Designing a minibinder against GspF

This site on general secretion pathway protein GspF, from a Gammaproteobacteria bacterium, posed a problem of mixed chemistry. Its helices and loops placed acidic side chains close to phenylalanines, leucines and methionines. Covering nonpolar groups is generally favorable, but stripping water from a neighboring carboxylate is costly unless it gets a new partner.

The target sequence, which may be one domain of the protein: MMKRPATLEKYIDLVEQALFEVEELRFSVEFDEEFMEGALNFVDILEQQLTDLLSSLKEDRYEFGNEDLPFMTIVKGQSNLILPFKGLLNLINNTHRKGLETAAE

The starting design, a helical minibinder of 69 residues: MRRRRNREEMEALERLIEEAEREEDIELAERLLEFIASRLEAGPREYQPAFYRARAVLRELELERELAA

Here is the predicted structure of the unmutated complex.
């Protein structure tokens, strides 16, 4: 299981990686439409939700919370084969809900 | 028969990909990606989603290693 990031900068890195993965998923749908077309139902929405999160982080408007991020509806509704980076999305959501990894001893 | 064998193999690959992610085993993820790529060259394209999944897992593990450095 991947550890939550310890800094806001590393949390931003995770969200930027997730946006890269969305772009790759979009290409996968275009290349292999027969097996990946299910992603068309959510890819634009997922991109927007991650873009909004990233903007909030970079513009210092972001607040941690106790509720799932909006994209978790998509995560819970898709198979790992159609949404291949759920682990990263779960990590981003866990960080939202639990905060940055502390150096607690 | 061939279709059933492919389904069983795909299920096994999915379990191994999940294991590589859980155990943070980059070498296993790399070997799985290579294996799936060879299946795609030699066989039916139904293995394509497993390829994308293994690639995503490998990238996640590489990112974690970079962030931990």
């Amino acid at each position: 299981m991947m550890k939550r990031p310890a800094t806001l900068e590393k949390y931003i890195d995770l969200v930027e990686q997730a946006l890269f993965e969305v772009e790759e998923l979009r290409f996968s749908v275009e290349f292999d439409e027969e097996f990946m077309e299910g992603a068309l139902n959510f890819v634009d929405i997922l991109e927007q939700q991650l873009t909004d999160l990233l903007s909030s982080l970079k513009e210092d408007r972001y607040e941690f919370g106790n509720e799932d991020l909006p994209f978790m509806t998509i995560v819970k509704g898709q198979s790992n084969l159609i949404l291949p980076f759920k682990g990263l999305l779960n990590l981003i959501n866990n960080t939202h809900r639990k905060g940055l990894e502390t150096a607690a001893e | 028969m061939r279709r059933r064998r492919n389904r069983e193999e795909m299920e096994a690959l999915e379990r191994l990909i999940e294991e590589a992610e859980r155990e943070e085993d980059i070498e296993l993820a790399e070997r799985l990606l290579e294996f799936i790529a060879s299946r795609l060259e030699a066989g039916p394209r139904e293995y394509q989603p497993a390829f994308y999944r293994a690639r995503a897992v490998l990238r996640e593990l590489e990112l974690e290693r970079e962030l931990a450095a």

No experiment backs the structures or affinity changes described here; all are computed predictions. Each variant was compared with the parent sequence, meaning the best design at that point.

The first variant changed A to S at position 56, in the binder's third helix, and predicted affinity decreased. Neither version could be placed reliably on the target, so there were no contacts to explain the effect of the added hydroxyl. Alanine stayed.

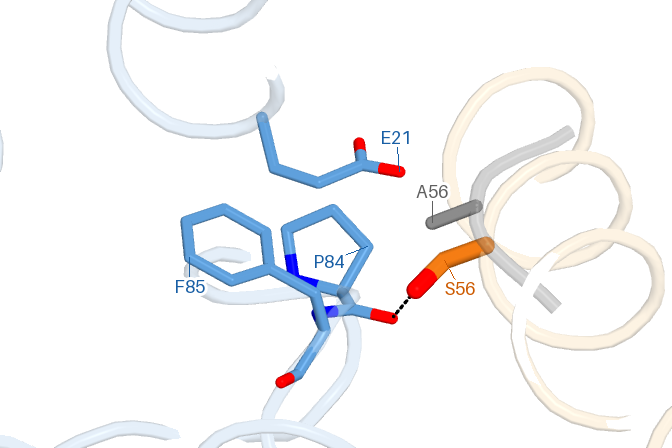
A to S at binder position 56, with the old side chain gray, the new one orange, and target E21, P84 and F85 blue. Throughout, dashed lines are the polar contacts of just the one model drawn; the description keeps to bonds found in a majority of the models.

Changing Q to I at position 48, in the same helix, brought a large increase in predicted affinity. The binder now had a defined placement, with I48 resting against target D32 and F35. Isoleucine probably offered that phenylalanine ring a better nonpolar partner than the glutamine amide had. This variant became the parent sequence.

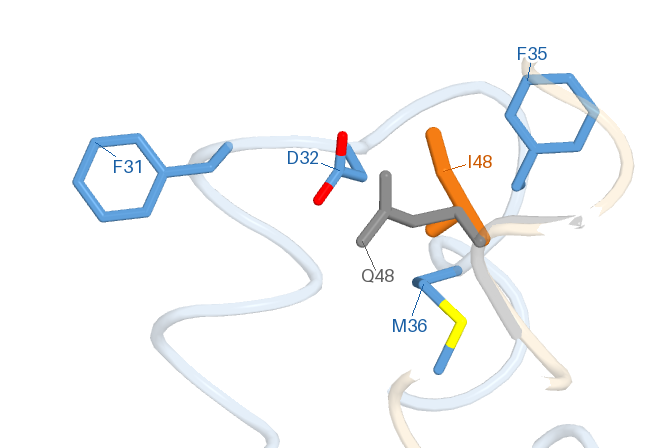
Q to I at binder position 48, beside target F31, D32, F35 and M36.

With R to V at position 45, also in the third helix, predicted affinity decreased. Binder R45 had formed a salt bridge with target D32 and lain against F35. The variant adopted a different binding arrangement, in which the valine met target M2. Valine has neither the charge nor the reach of arginine, which suggested that the salt bridge had helped position the binder. R45 was retained.

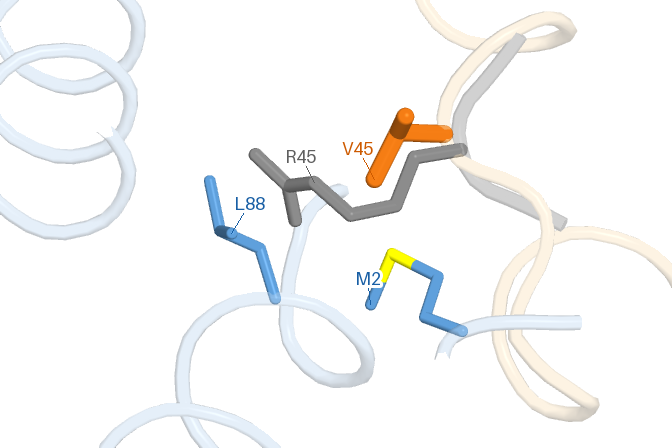
R to V at binder position 45, with target M2 and L88 and the old binder overlaid on the new pose.

Two third-helix substitutions, E to M at position 46 and L to Y at position 67, together decreased predicted affinity. Position 46 only grazed target F35 in either form. Binder L67 had contacted target K10 and L14, with a backbone hydrogen bond to K10, whereas tyrosine kept only L14. Elsewhere, binder E24 gained a hydrogen bond to the target M1 backbone, and binder R53 reached target L81. Losing K10 may have outweighed those gains, although neither substitution was tested alone. Both were dropped.

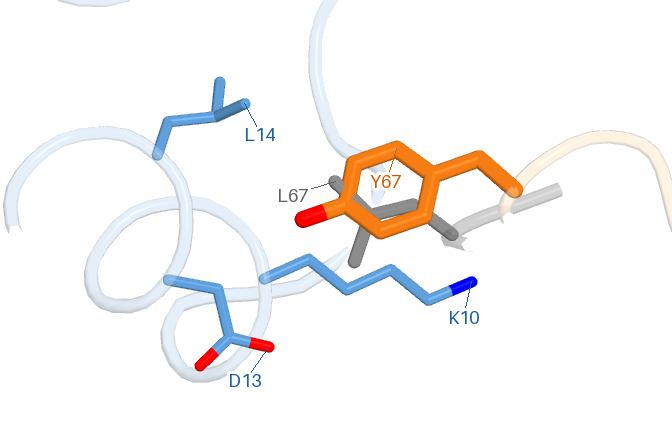
L to Y at binder position 67, near target K10, D13 and L14.

Pairing E to Q at position 18 with E to M at position 60 increased predicted affinity. In the first helix, binder E18 had hydrogen-bonded to target N80, which glutamine hardly reached. In the third helix, M60 kept the glutamate's contacts with target M2 and G87 and added L88. Binder E24 gained hydrogen bonds to the backbone of target M1 and M2, while binder E14 lost target L81 and binder R53 lost its hydrogen bond to the target P84 backbone.

Methionine plausibly suited the nonpolar patch, and shedding two negative charges may have helped against an acidic target. The credit could not be divided, and both substitutions entered the parent sequence.

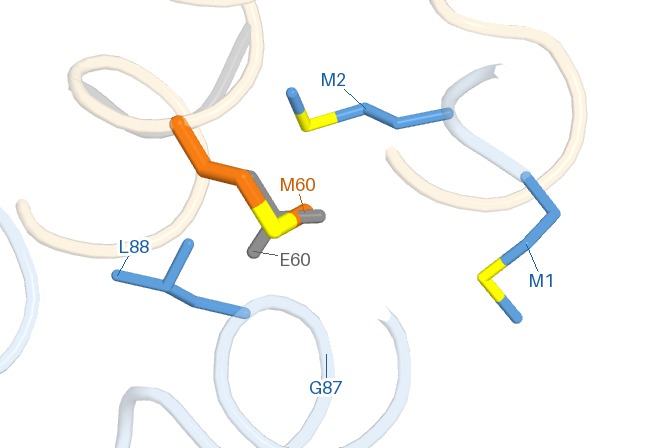
E to M at binder position 60, among target M1, M2, G87 and L88.

After E to N at position 14, in the first helix, predicted affinity was essentially unchanged. A marginal contact with target N80 gave way to packing against L81, and the binder shifted. Binder I48, P49 and Y52 picked up target F31, D32 and E24, respectively. In exchange, binder E24 lost its hydrogen bonds to the target's first two residues, and binder R45 left target F35. The gains and losses apparently cancelled, and the parent sequence was kept.

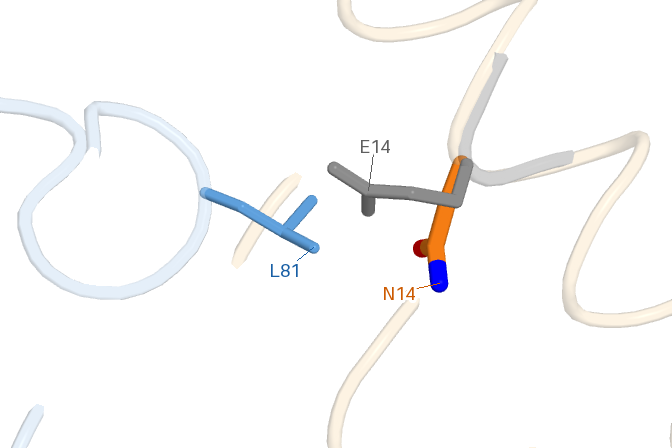
E to N at binder position 14, with target L81 and the old binder superimposed on the new pose.

When R to F at position 45 was combined with E to M at position 46, predicted affinity decreased sharply. No dependable binding arrangement remained. Both original residues had been near target F35, with E46 only brushing it, but making them hydrophobic removed the salt bridge from binder R45 to target D32. That loss was the likelier cause, given the earlier valine result. Neither substitution was adopted.

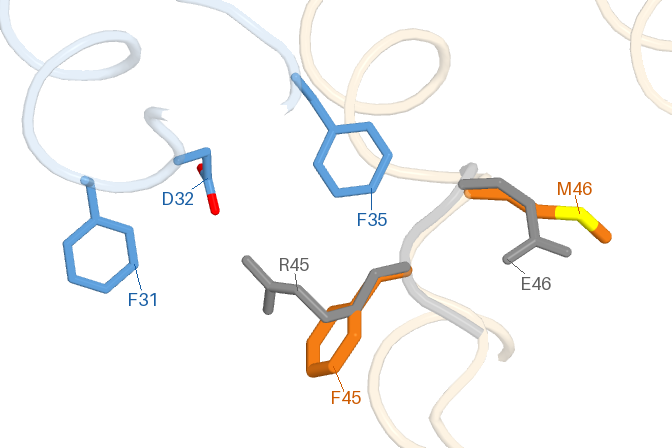
R to F at binder position 45 and E to M at position 46, with target F31, D32 and F35.

Substituting I to Y at position 48 caused a large decrease in predicted affinity. Tyrosine still touched target D32 but lay against F31 in place of F35. Binder R45 gained a hydrogen bond to the target F31 backbone, and binder E24 lost its bond to the target M1 backbone. Since glutamine had also fared poorly, this position seemed to need a compact aliphatic group against F35, and a large ring was no replacement. I48 remained.

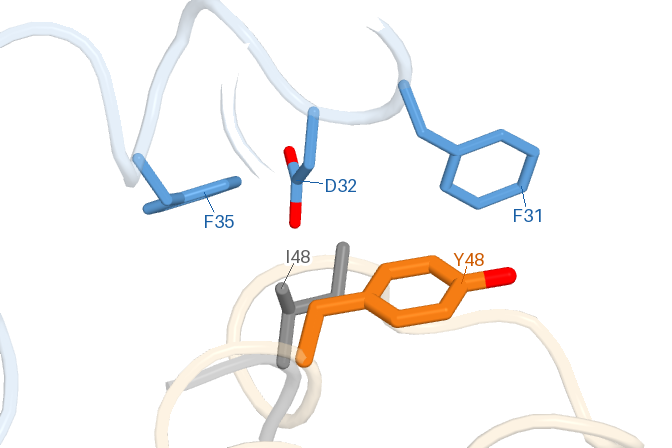
I to Y at binder position 48, next to target F31, D32 and F35.

A variant carrying E to H at position 14 and Y to N at position 52 showed decreased predicted affinity. Histidine packed against target L81, where glutamate had only skimmed N80. In the third helix, binder Y52 had spanned target S28, D32 and M36 and hydrogen-bonded to D32. The shorter asparagine instead bonded to S28 and touched P84. Binder I48 also moved from target F35 to M36, and binder R59 gained target E24. A small amide probably could not replace both the tyrosine's surface and its reach, though histidine may have contributed. The pair was discarded.

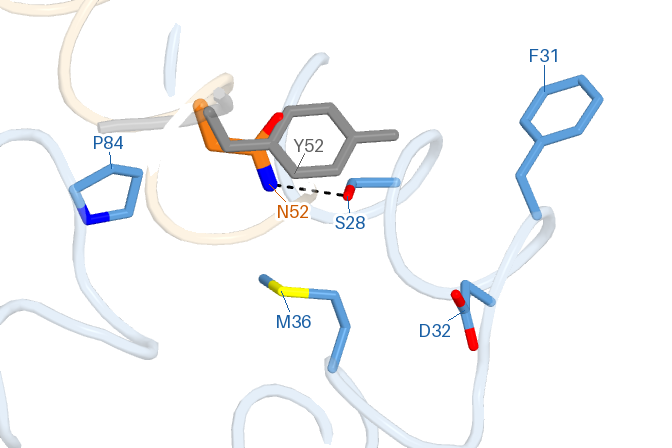
Y to N at binder position 52, with target S28, F31, D32, M36 and P84.

With E to Q at position 21 and E to Y at position 24, the decrease in predicted affinity was large. Binder E21, in the first helix, had made only glancing contact with target M1 and G87. Binder E24, in the following loop, had rested on target M1 and hydrogen-bonded to the backbone of M1 and M2. The variant could not be placed with confidence, so a poor fit of the rigid ring was only one possible explanation. The parent sequence stood.

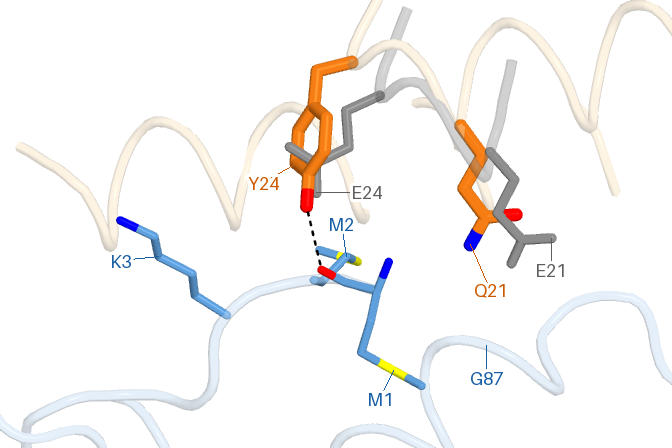
E to Y at binder position 24 and E to Q at position 21, near target M1, M2, K3 and G87.

Changing Y to M at position 52 along with R to T at position 53 greatly decreased predicted affinity. Methionine touched target E24, S28 and P84, giving up the tyrosine's contacts with D32 and M36. Binder R53 had lain against target N80 and P84, and threonine kept P84 while hydrogen-bonding to the N80 backbone. Binder E14 gained target L81, but binder E24 lost its bond to target M1, I48 lost target F35, and L67 lost target D13. Both variants lacking Y52 thus lost the D32 hydrogen bond and the I48 contact with F35, hinting that tyrosine organized this region. Neither substitution was carried forward.

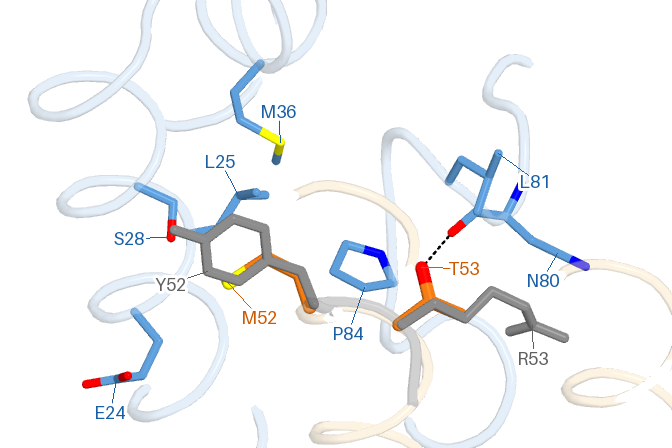
Y to M at binder position 52 and R to T at position 53, with target E24, S28, M36, N80 and P84 among the residues drawn.

A reversion of Q to E at position 18, made with A to I at position 56, decreased predicted affinity steeply. Binder Q18 had scarcely met target N80, while A56 had sat against target P84 and F85. The variant had no reliable placement. Because earlier designs had docked with E18, crowding by the branched isoleucine was the more plausible cause, though it was not isolated. Q18 and A56 were kept.

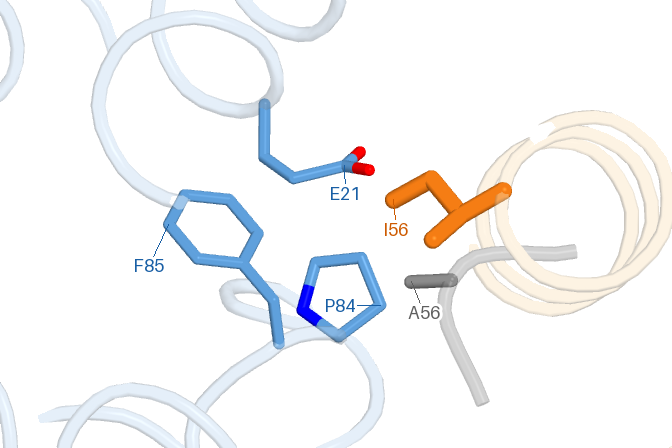
A to I at binder position 56, beside target E21, P84 and F85.

For E to K at position 21 together with R to Q at position 45, predicted affinity decreased by a wide margin. The binder again lacked a trustworthy placement. Its E21 had been peripheral, whereas R45 had paired with target D32 and covered F35. Neutral glutamine cannot form that salt bridge, which fitted the other results at position 45. Still, both variants altering position 21 had fared badly, so a role for that glutamate remained possible. Both substitutions were set aside.

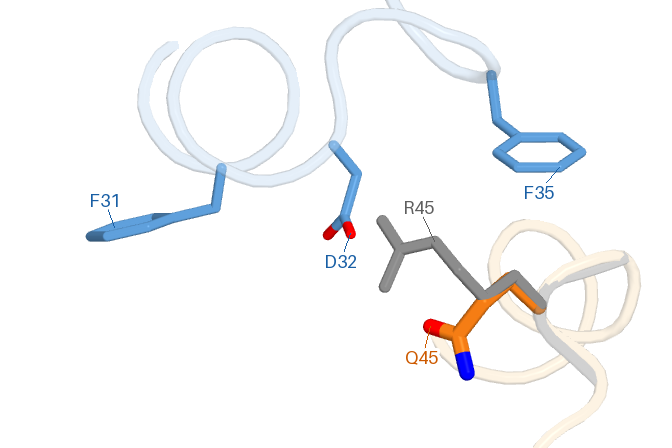
R to Q at binder position 45, with target F31, D32 and F35 and the variant overlaid on the earlier design's pose.

Combining E to M at position 24 with A to N at position 68 gave an increase in predicted affinity. The loop methionine gave up the glutamate's hydrogen bonds to the target backbone but packed against both M1 and M2. A flexible nonpolar chain may have fitted those target methionines better than a carboxylate or a stiff tyrosine. Position 68, near the end of the third helix, had no persistent target contact in either form, although an indirect contribution could not be excluded. Both substitutions joined the parent sequence.

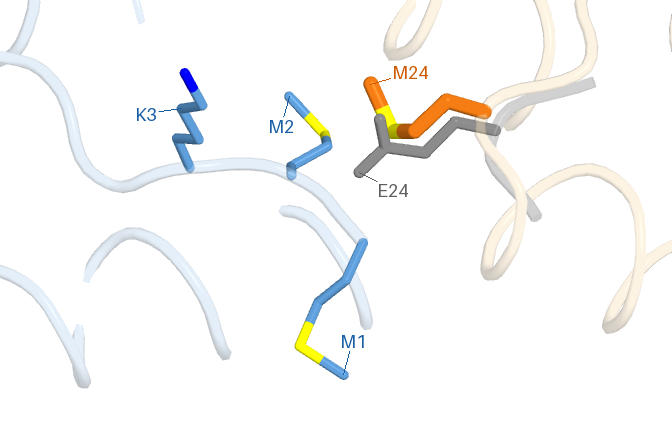
E to M at binder position 24, alongside target M1, M2 and K3.

On changing L to I at position 61, in the third helix, predicted affinity increased. Neither residue made lasting contact with the target, so the contacts did not explain the result. An adjustment of the binder's own packing was conceivable. I61 was carried forward.

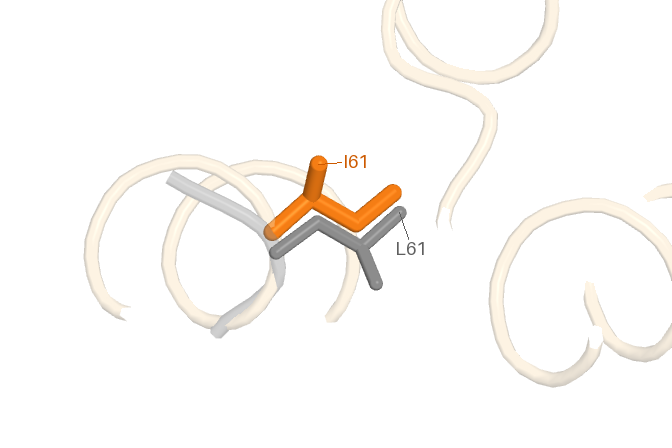
L to I at binder position 61, with no target residue near enough to draw.

The substitution P to L at position 49, early in the third helix, decreased predicted affinity greatly. Proline had nestled against target F35, M36 and L81. Leucine kept the first two but exchanged L81 for D32, and the binder shifted. Binder I48 gained target F31, and binder Y52 gained target E24 and L25. Meanwhile binder E14 lost its hydrogen bond to target N80, and target M1 lost both its backbone hydrogen bond with binder R22 and its packing with binder M24. The larger side chain seemed to have gained local contacts at the expense of distant ones. Proline was retained.

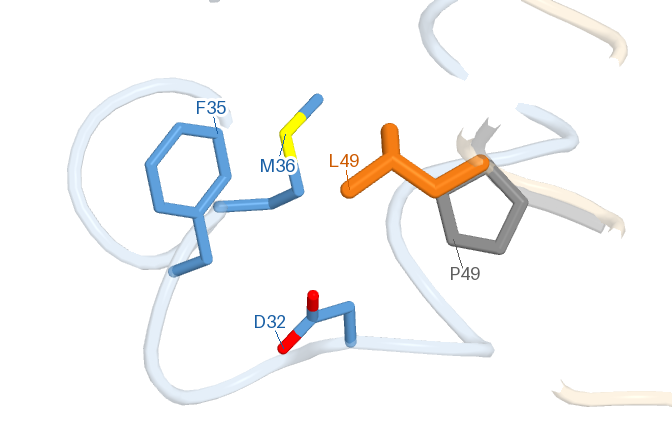
P to L at binder position 49, with target D32, F35 and M36 and the old binder laid over the new pose.

The best design overall carried E to Q at position 18, E to M at position 24, Q to I at position 48, E to M at position 60, L to I at position 61 and A to N at position 68. Its predicted affinity was far higher than that of the start, and its interface was modelled with confidence.

Its sequence: MRRRRNREEMEALERLIQEAEREMDIELAERLLEFIASRLEAGPREYIPAFYRARAVLRMIELERELNA

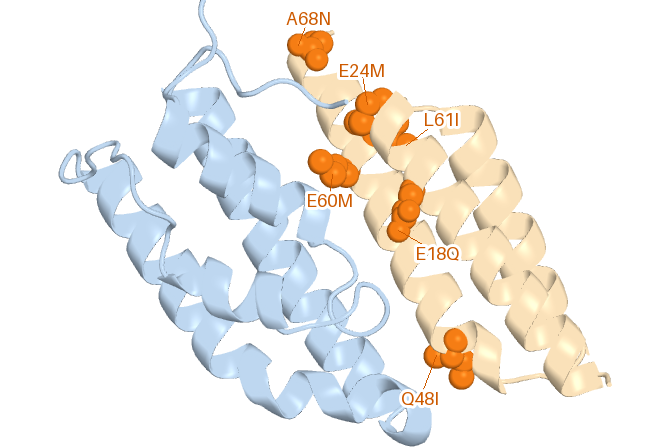
The whole final complex, with the target pale blue, the binder pale orange and side chains that differ from the start as orange spheres.

For this target, the predictions favored an interface carried mainly by the binder's third helix. Around target D32, F35 and M36, they preferred a salt-bridging arginine at binder position 45, a compact aliphatic isoleucine at 48, proline at 49 and a hydrogen-bonding tyrosine at 52. Alanine suited position 56 against target P84. Flexible methionines at binder positions 24 and 60 together covered target M1, M2 and L88, although the evidence for them, as for Y52, came from paired substitutions. Binder R55 and R59 formed salt bridges with target E24 and E21, respectively, but were never varied, and binder L67 held the far end at target K10 and D13.

The predictions disfavored removing the charge at binder position 45, enlarging 48 or 49, and putting serine at 56. With less certainty, they also argued against bulk at 56, tyrosine at 24 or 67, and replacing Y52. Added nonpolar surface was favored where it fitted the target's nonpolar patches without displacing the binder or depriving target D32 of its polar partners.